A cysteine sits on a strand in the middle of this site, flanked by leucines and a tyrosine, with a pair of helical phenylalanines to one side and an arginine to the other. The target is a Zn-ribbon domain-containing OB-fold protein from Rhodoferax, and the binder is a 67-residue minibinder. All structures and changes in binding here come from a model that scores predicted interfaces, and none is measured.

Target: MSDTKDMNAPLEVPYTDWKPEYLYSQGEVSRFFREIMENKRLYASRCAKCNLTWMPPRGHCPECHDSTEWVPLSGEGTVRSATYCYFAGMAGDLVRHLELPYVLALIQLDGCDTYLCHGVKPPRQAMGDIVTGTRVKAVFRDERRGSIADFYFEKQS

Starting binder: HKIYKVRVGGYDFEIEEDDDDDDDEDRFVSMLRSKNDPEVFAVAFRVDGKLILTDYIKNFWITETIN

Here is the predicted structure of the unmutated complex.
Amino acid sequence: MSDTKDMNAPLEVPYTDWKPEYLYSQGEVSRFFREIMENKRLYASRCAKCNLTWMPPRGHCPECHDSTEWVPLSGEGTVRSATYCYFAGMAGDLVRHLELPYVLALIQLDGCDTYLCHGVKPPRQAMGDIVTGTRVKAVFRDERRGSIADFYFEKQS
Amino acid sequence: HKIYKVRVGGYDFEIEEDDDDDDDEDRFVSMLRSKNDPEVFAVAFRVDGKLILTDYIKNFWITETIN
Repeated sequence: MSDTKDMNAPLEVPYTDWKPEYLYSQGEVSRFFREIMENKRLYASRCAKCNLTWMPPRGHCPECHDSTEWVPLSGEGTVRSATYCYFAGMAGDLVRHLELPYVLALIQLDGCDTYLCHGVKPPRQAMGDIVTGTRVKAVFRDERRGSIADFYFEKQS
Repeated sequence: HKIYKVRVGGYDFEIEEDDDDDDDEDRFVSMLRSKNDPEVFAVAFRVDGKLILTDYIKNFWITETIN
């Protein structure tokens, strides 16, 4: 079997900085972080009733309140809105592995009906090149700890 | 100025927009700290006339539509 009980088990320990109320929330979406850490894959959640595909994923559909199912993503997406950040700011954990200037973007991943806010590494030769409509892809770090900082985005050539 | 006061996941935010901005224009609005916990961070965008607030708490985030 390619899938094991461990892929669906609650993720522990790498979340030692979590507040208690967020441990329960991440328990429903622990597979999202486990797939990033172990397999370098992004997953969304889809409600089979209304067919909305949520990213960030939700254990239960916000519209239908039914349990959702996991759907793998290609990791490719389109920038819906973006801003260049020239100073270290409060988004540090989100973009901690990106050099300044970086891009903070709202991204619609292919197959999803919602948006993910995350960091984009701009191409060296084209500062200002990350705008609405820009195609991007997820890039995963070699060392992954089950956190949002395990990946970022780059412009897709 | 338009000021939106919202509460998400137990955290208070104030989002300020310029009265002159076109609500139909997709754009970045601001980065925000929660009023009641400065370690909680969020980012606001306008998309399709809706104000979207994302919320990042360490290894997790929440996205809410406002309106």

That cysteine is the target's Cys117, and the binder lays a sheet across it. Every replacement is in the binder, and the partners named for it belong to the target. Each mutant is compared with the baseline, the best design so far.

We begin with F41E+F60E. Binder Phe41 lies against Met90 and Ala91 in a target loop, while Phe60 has no steady partner. The score is essentially unchanged, so the baseline stays. Glu41 only grazes that loop and Glu60 brushes Tyr24, which suggests that neither ring is essential in this pose.

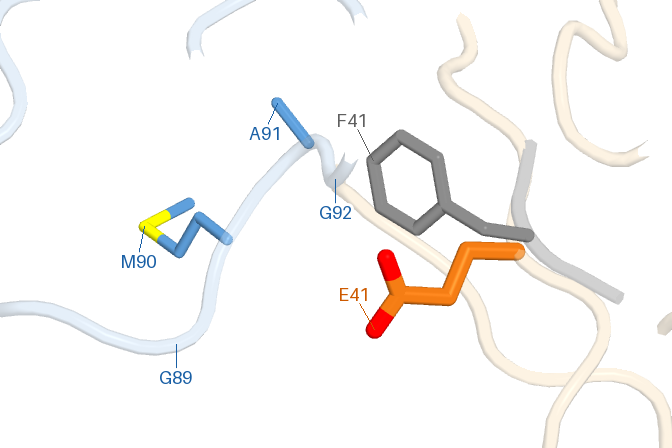
F41E beside target Gly89, Met90, Ala91 and Gly92, with the old side chain gray, the new one orange and the target's residues blue. Throughout, dashed lines are the polar contacts of just the one model drawn; the text counts only contacts that most of the models share.

In R27L+F41Y+N59I, binder Arg27 starts at the fringe of Ser81 and Phe41 on Met90 and Ala91, while Asn59 hydrogen-bonds to the Pro14 backbone and touches Ser147. This mutant is inferior by the score. The model cannot place it reliably. Isoleucine cannot make the asparagine's hydrogen bond, but the three replacements cannot be separated.

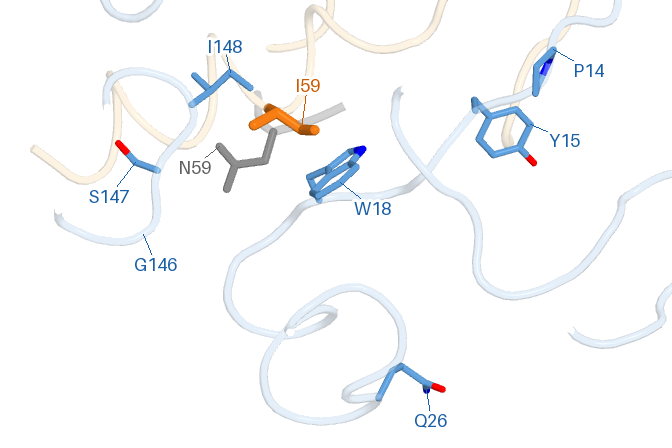
N59I with target Pro14, Tyr15, Ser147 and Ile148.

L32I+R33K changes neighbors on the binder's third strand, where Leu32 skims Met90 and Arg33 rests against it. The score hardly moves. Neither new side chain holds a steady contact, so this edge of the interface seems to contribute little.

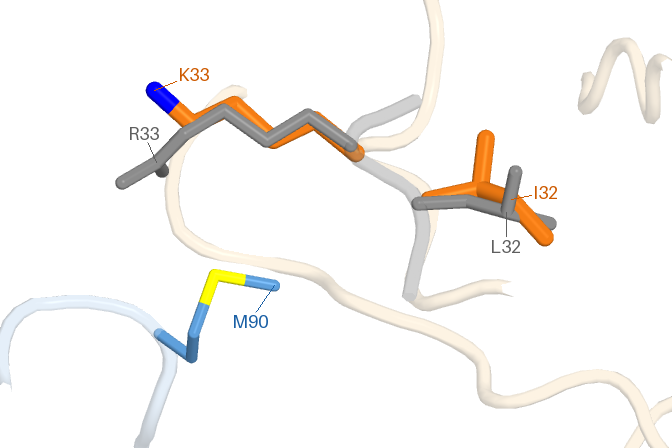
R33K and L32I near target Met90.

Next comes F28H+R33L+W61Y. Binder Phe28 touches Thr83 and makes a backbone hydrogen bond to Ser81, Arg33 meets Met90, and Trp61 fills a hydrophobic pocket formed by Phe32, Phe33, Pro56, Leu116 and Ile148. The score judges the mutant inferior, and no dependable pose emerges. A smaller ring may fill that pocket less well, though the more polar histidine at 28 could also matter.

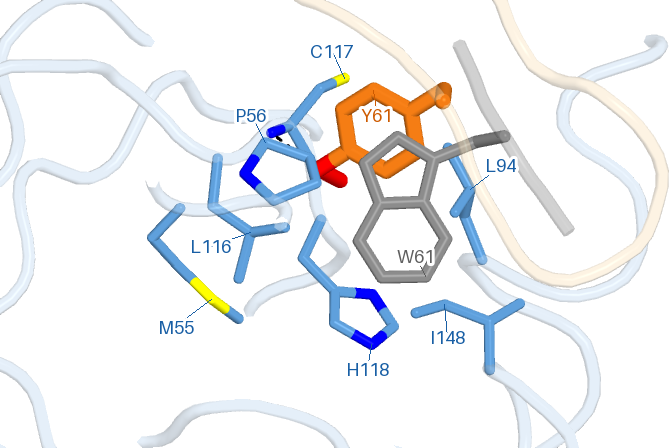
W61Y with target Pro56, Leu116, Cys117 and Ile148.

E16P+N59D pairs binder Glu16, which has no regular partner, with Asn59, which meets Pro14 and Ser147. The result is level with the baseline. The pose shifts and neither new residue settles on the target, so the asparagine's hydrogen bond appears dispensable.

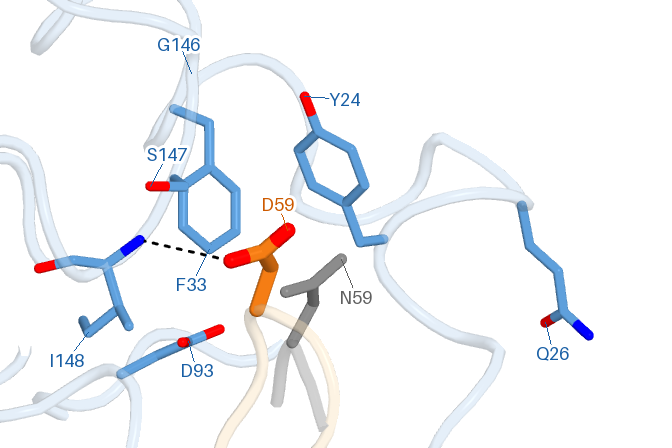
N59D with target Tyr24, Phe33, Ser147 and Ile148.

With R27H+F45Y+F60L we reach binder Phe45, which sits against Ser81, Leu106 and Cys117 on the target's strands. Arg27 is just within reach of Ser81, and Phe60 is free. By the score this one is inferior, and its placement is uncertain. I suspect position 45, the only well-engaged one of the three, where a hydroxyl might be buried without a partner.

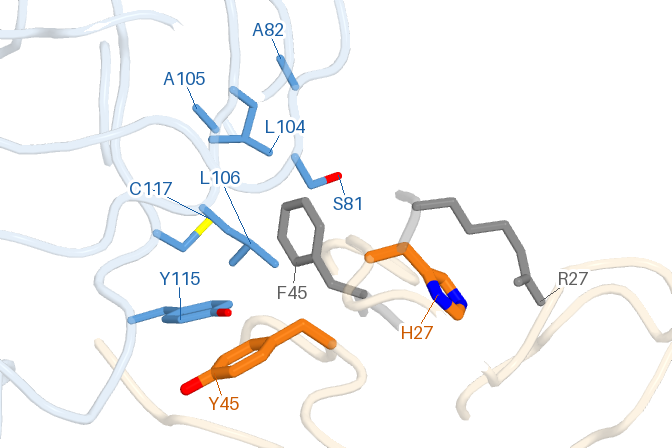
F45Y and R27H with target Ser81, Leu104, Leu106 and Cys117.

F45Y+V47E puts the same tyrosine over Ser81, Leu106 and Cys117 and replaces binder Val47, which touches Arg80 and Tyr115. It too is inferior by the score, with no trustworthy pose. The shared replacement adds to the case against tyrosine at 45, although a glutamate in the valine's snug position may carry its own cost.

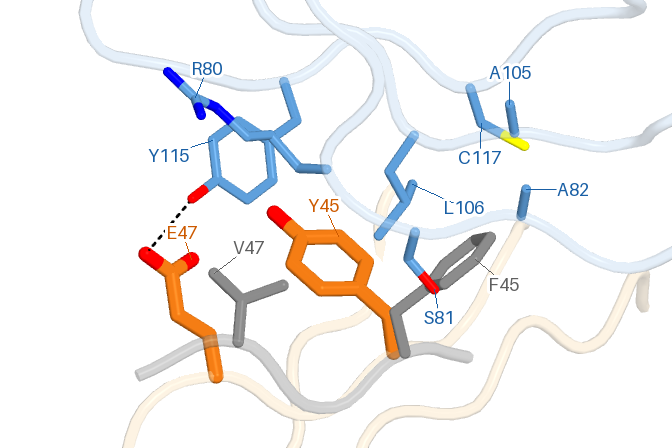
F45Y and V47E with target Arg80, Ser81, Leu106 and Tyr115.

In D48L+W61S, binder Asp48 starts in a salt bridge with Arg80, and Trp61 in the pocket by Phe32 and Phe33. The mutant is far inferior by the score. The model finds no convincing way to dock it. Serine would leave the pocket largely empty and leucine cannot pair with arginine, and I think the first is the likelier cause.

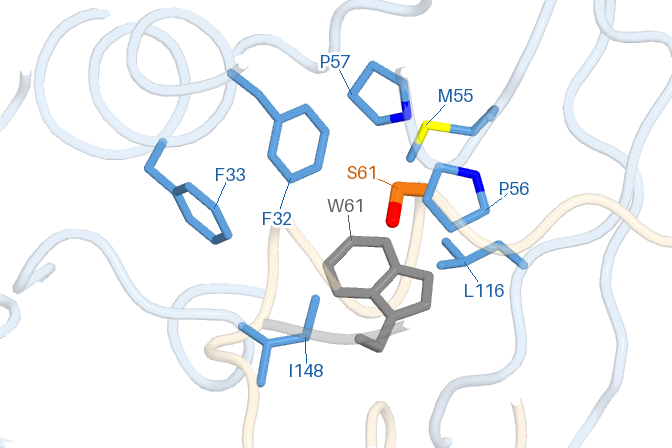
W61S, laid onto the earlier design's pose, with target Phe32, Phe33, Pro56, Leu116 and Ile148.

D26N+I62Y alters binder Asp26, the other salt-bridge partner of Arg80, and Ile62, which has no steady contact. The score finds it superior, and it becomes the baseline. Asn26 touches Thr132, Tyr62 lies against Pro56 and Arg58, and the pose shifts. Both salt bridges to Arg80 disappear. Binder Phe45 leaves Cys117 and gains Ala82 and Leu104, and Arg46 takes over from Phe28 the backbone hydrogen bond to Ser81.

The sixth strand also changes partners: binder Phe60 now occupies the pocket by Phe32 and Phe33, while Trp61 lies on Leu94 and Cys117. The added packing plausibly outweighs the lost charge pairs, though neither replacement can be credited alone.

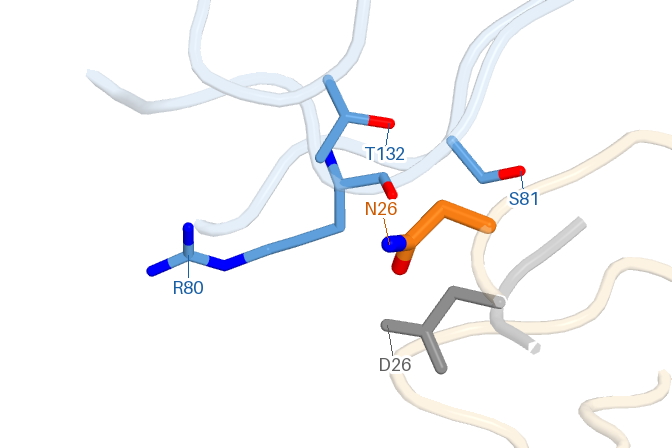
D26N with target Arg80, Ser81 and Thr132.

On this baseline comes F41W+K58G+F60W. Binder Phe41 touches Met90 and Ala91, Lys58 leans on Tyr24, and Phe60 is surrounded by Val29, Phe32, Phe33, Pro56 and Pro57. The score is about the same. The pose moves, Trp41 keeps Met90, Gly58 has no partner, and Trp60 only skims Pro57 and Arg58. The contacts do not explain why leaving the pocket costs so little here.

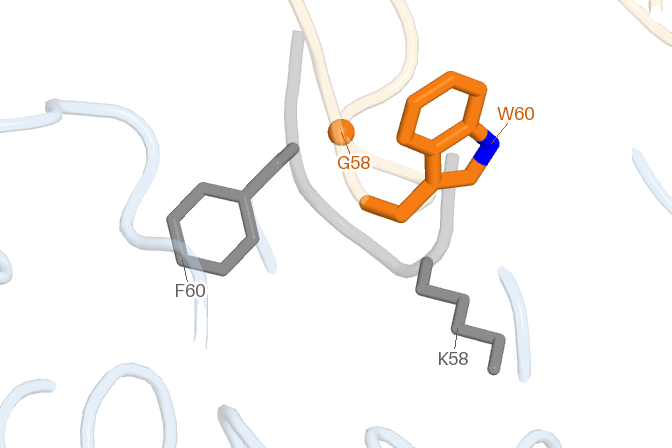
F60W and K58G, with the old binder laid onto the new pose and no target residue near enough to draw.

R46N+K58I replaces binder Arg46, whose backbone bonds to Ser81, and Lys58, on Tyr24. By the score it is far inferior, and the model loses any clear pose. A backbone bond needs no particular side chain, but asparagine favors strands less than arginine does and might loosen the pairing. A branched residue in the loop at 58 could also be responsible.

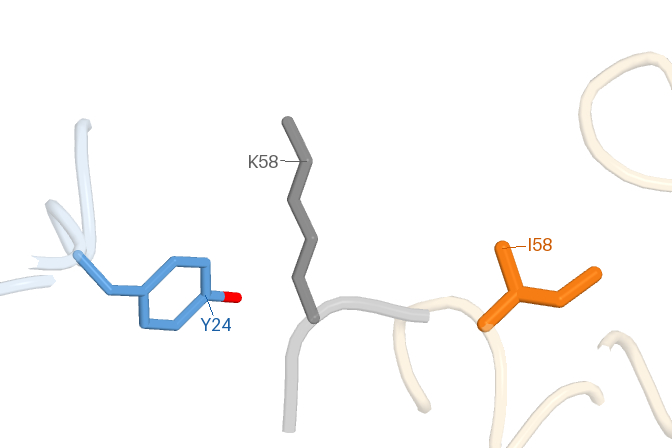
K58I, laid onto the earlier design's pose, beside target Tyr24.

F28L+F60Q takes away two binder rings, Phe28 on Thr83 and Phe60 in the pocket. The mutant comes out inferior by the score. Leu28 keeps Thr83, but Gln60 is outside the pocket, just brushing Tyr24, and in the shifted pose binder Phe45 loses Ala82 and Leu104. Glutamine probably suits the hydrophobic pocket poorly, although Trp60 also left it without a net penalty, so the losses around Phe45 may count too.

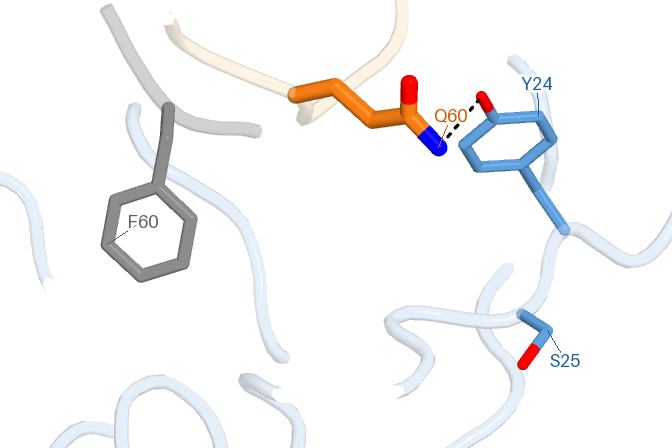
F60Q, with the old binder laid onto the new pose, near target Tyr24 and Ser25.

In L32V+N59D+W61Q, binder Leu32 is at the margin of Met90, Asn59 touches Phe33, and Trp61 covers Leu94 and Cys117. This mutant is superior by the score and is carried forward. The pose adjusts, with Val32 still peripheral and Asp59 hydrogen-bonding to Ser147. Gln61 lies against Pro56 and Cys117 and hydrogen-bonds to the Cys117 backbone, while binder Val43 also gains that cysteine.

Earlier mutants lacking Trp61 fared badly, but the tryptophan then filled the pocket. With Phe60 in that role, position 61 seems free to supply a polar partner for the target's backbone, though the gain belongs to the three replacements together.

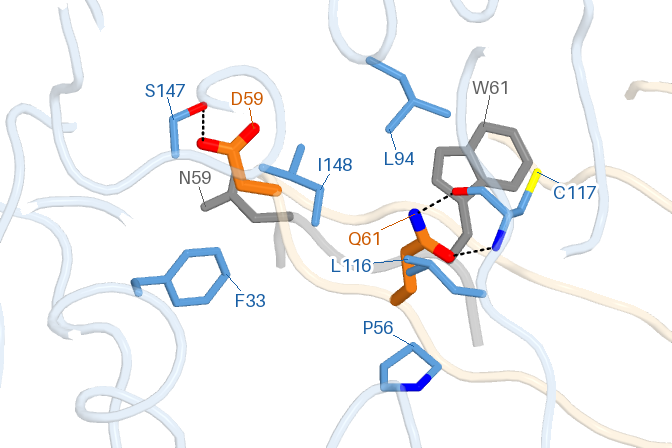
W61Q and N59D with target Phe33, Pro56, Cys117 and Ser147.

Y56F+F60Y removes a hydroxyl from binder Tyr56, on Leu94, and adds one to Phe60, now touching Val29 and Phe33. The score rates it far superior, making it the new baseline. Phe56 contacts both Leu94 and Cys117. Tyr60 reaches Val29, Phe32, Phe33 and Pro56 and hydrogen-bonds to the Pro57 backbone, while binder Phe45 gains Thr83 and Thr63 gains Tyr115. Each ring seems matched to its surroundings, one wholly nonpolar and the other offering its hydroxyl to the backbone, though their shares of the gain are unknown.

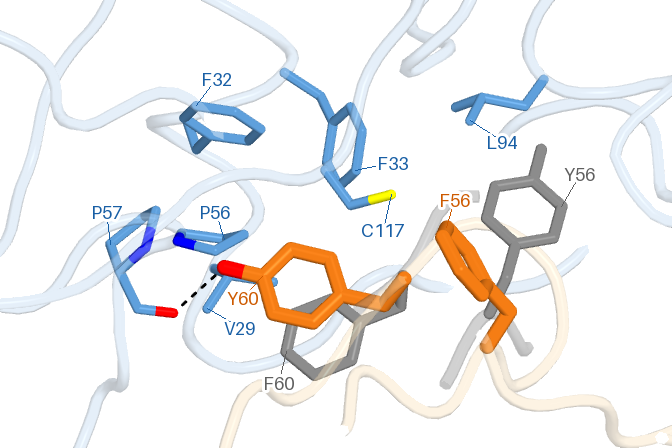
F60Y and Y56F with target Val29, Phe32, Phe33, Pro57, Leu94 and Cys117.

F41W+Y60W+N67Q enlarges binder Phe41, on Met90 and Ala91, and Tyr60, in the pocket and bonded to Pro57, and also changes the unengaged terminal Asn67. The outcome is far inferior by the score. Trp41 keeps its partners, Trp60 stays in the pocket without the hydrogen bond, and Gln67 remains free. Elsewhere the binder's Val43 loses Cys117, Phe45 loses Leu104 and Thr63 loses Tyr115. The added bulk may keep the sheet from seating in this pose, although both tryptophans were tolerated on an earlier baseline.

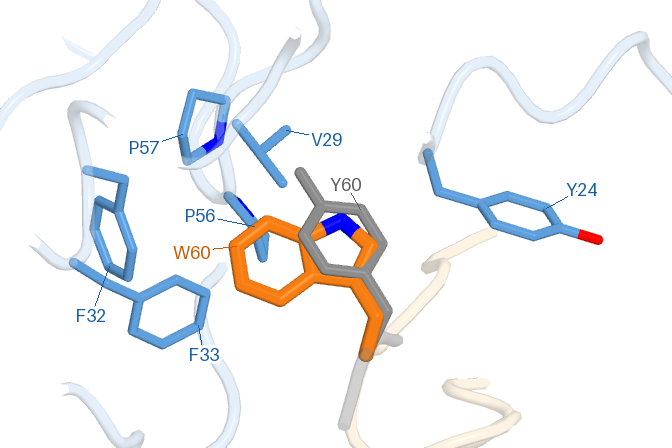
Y60W, with the old binder laid onto the new pose, among target Val29, Phe32, Phe33, Pro56 and Pro57.

G9L+Y60W combines the same replacement of the pocket tyrosine with one at binder Gly9, a loop residue with no target partner. The score shows no real difference, and the baseline stands. Leu9 makes no steady contact, and Trp60 fills the pocket, touching Pro57 without bonding to it. The pocket therefore seems to accept tryptophan, and the previous drop more likely involves F41W, N67Q or the combination.

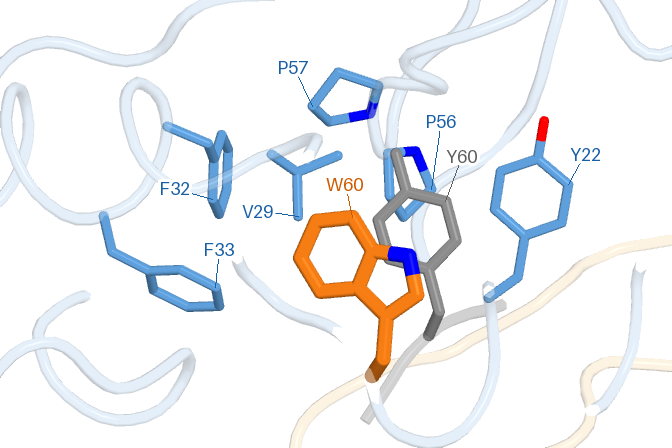
Y60W among target Val29, Phe32, Phe33, Pro56 and Pro57.

The best design overall carries D26N+L32V+Y56F+N59D+F60Y+W61Q+I62Y. It is far superior to the start by the score, and its predicted interface is confident.

Final binder: HKIYKVRVGGYDFEIEEDDDDDDDENRFVSMVRSKNDPEVFAVAFRVDGKLILTDFIKDYQYTETIN

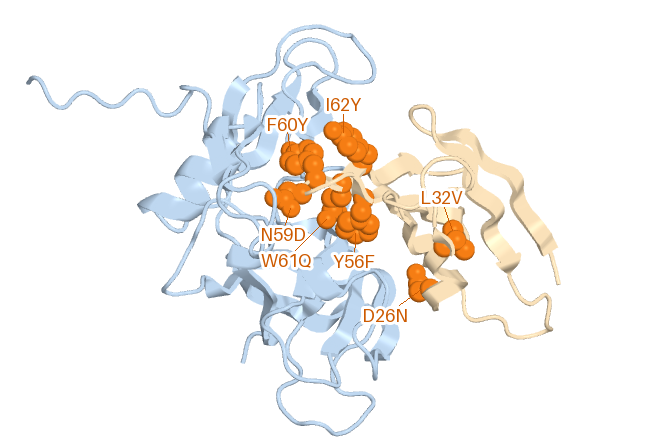
The final complex, with the target pale blue, the binder pale orange and the side chains that differ from the start as orange spheres.

For this target, the predictions favor an aromatic ring in the pocket lined by Val29, Phe32, Phe33 and Pro56. In the final pose it comes from binder position 60, where tyrosine also bonds to the Pro57 backbone and tryptophan appears comparable. Next to it, the favored design has glutamine at 61 to bond to the Cys117 backbone and tyrosine at 62 against Arg58. The target's strands and nearby Leu94 are best matched by mostly nonpolar binder residues: Phe45 over Ser81 to Thr83 and Leu104 to Leu106, Phe56 on Leu94 and Cys117, and Val43, Val47 and Ile52 around them. Backbone hydrogen bonds from binder positions 27 and 46 to Ser81 hold one edge.

Salt bridges to Arg80 seem unnecessary for predicted binding, and the binder's contacts with Met90 from positions 32 and 33 look expendable. The predictions argue against a small or polar nonaromatic residue at whichever position fills the pocket, and against tyrosine at 45. They also suggest caution with a charge at 47, asparagine at 46 and extra bulk at 41, though each of these was tried only alongside other replacements.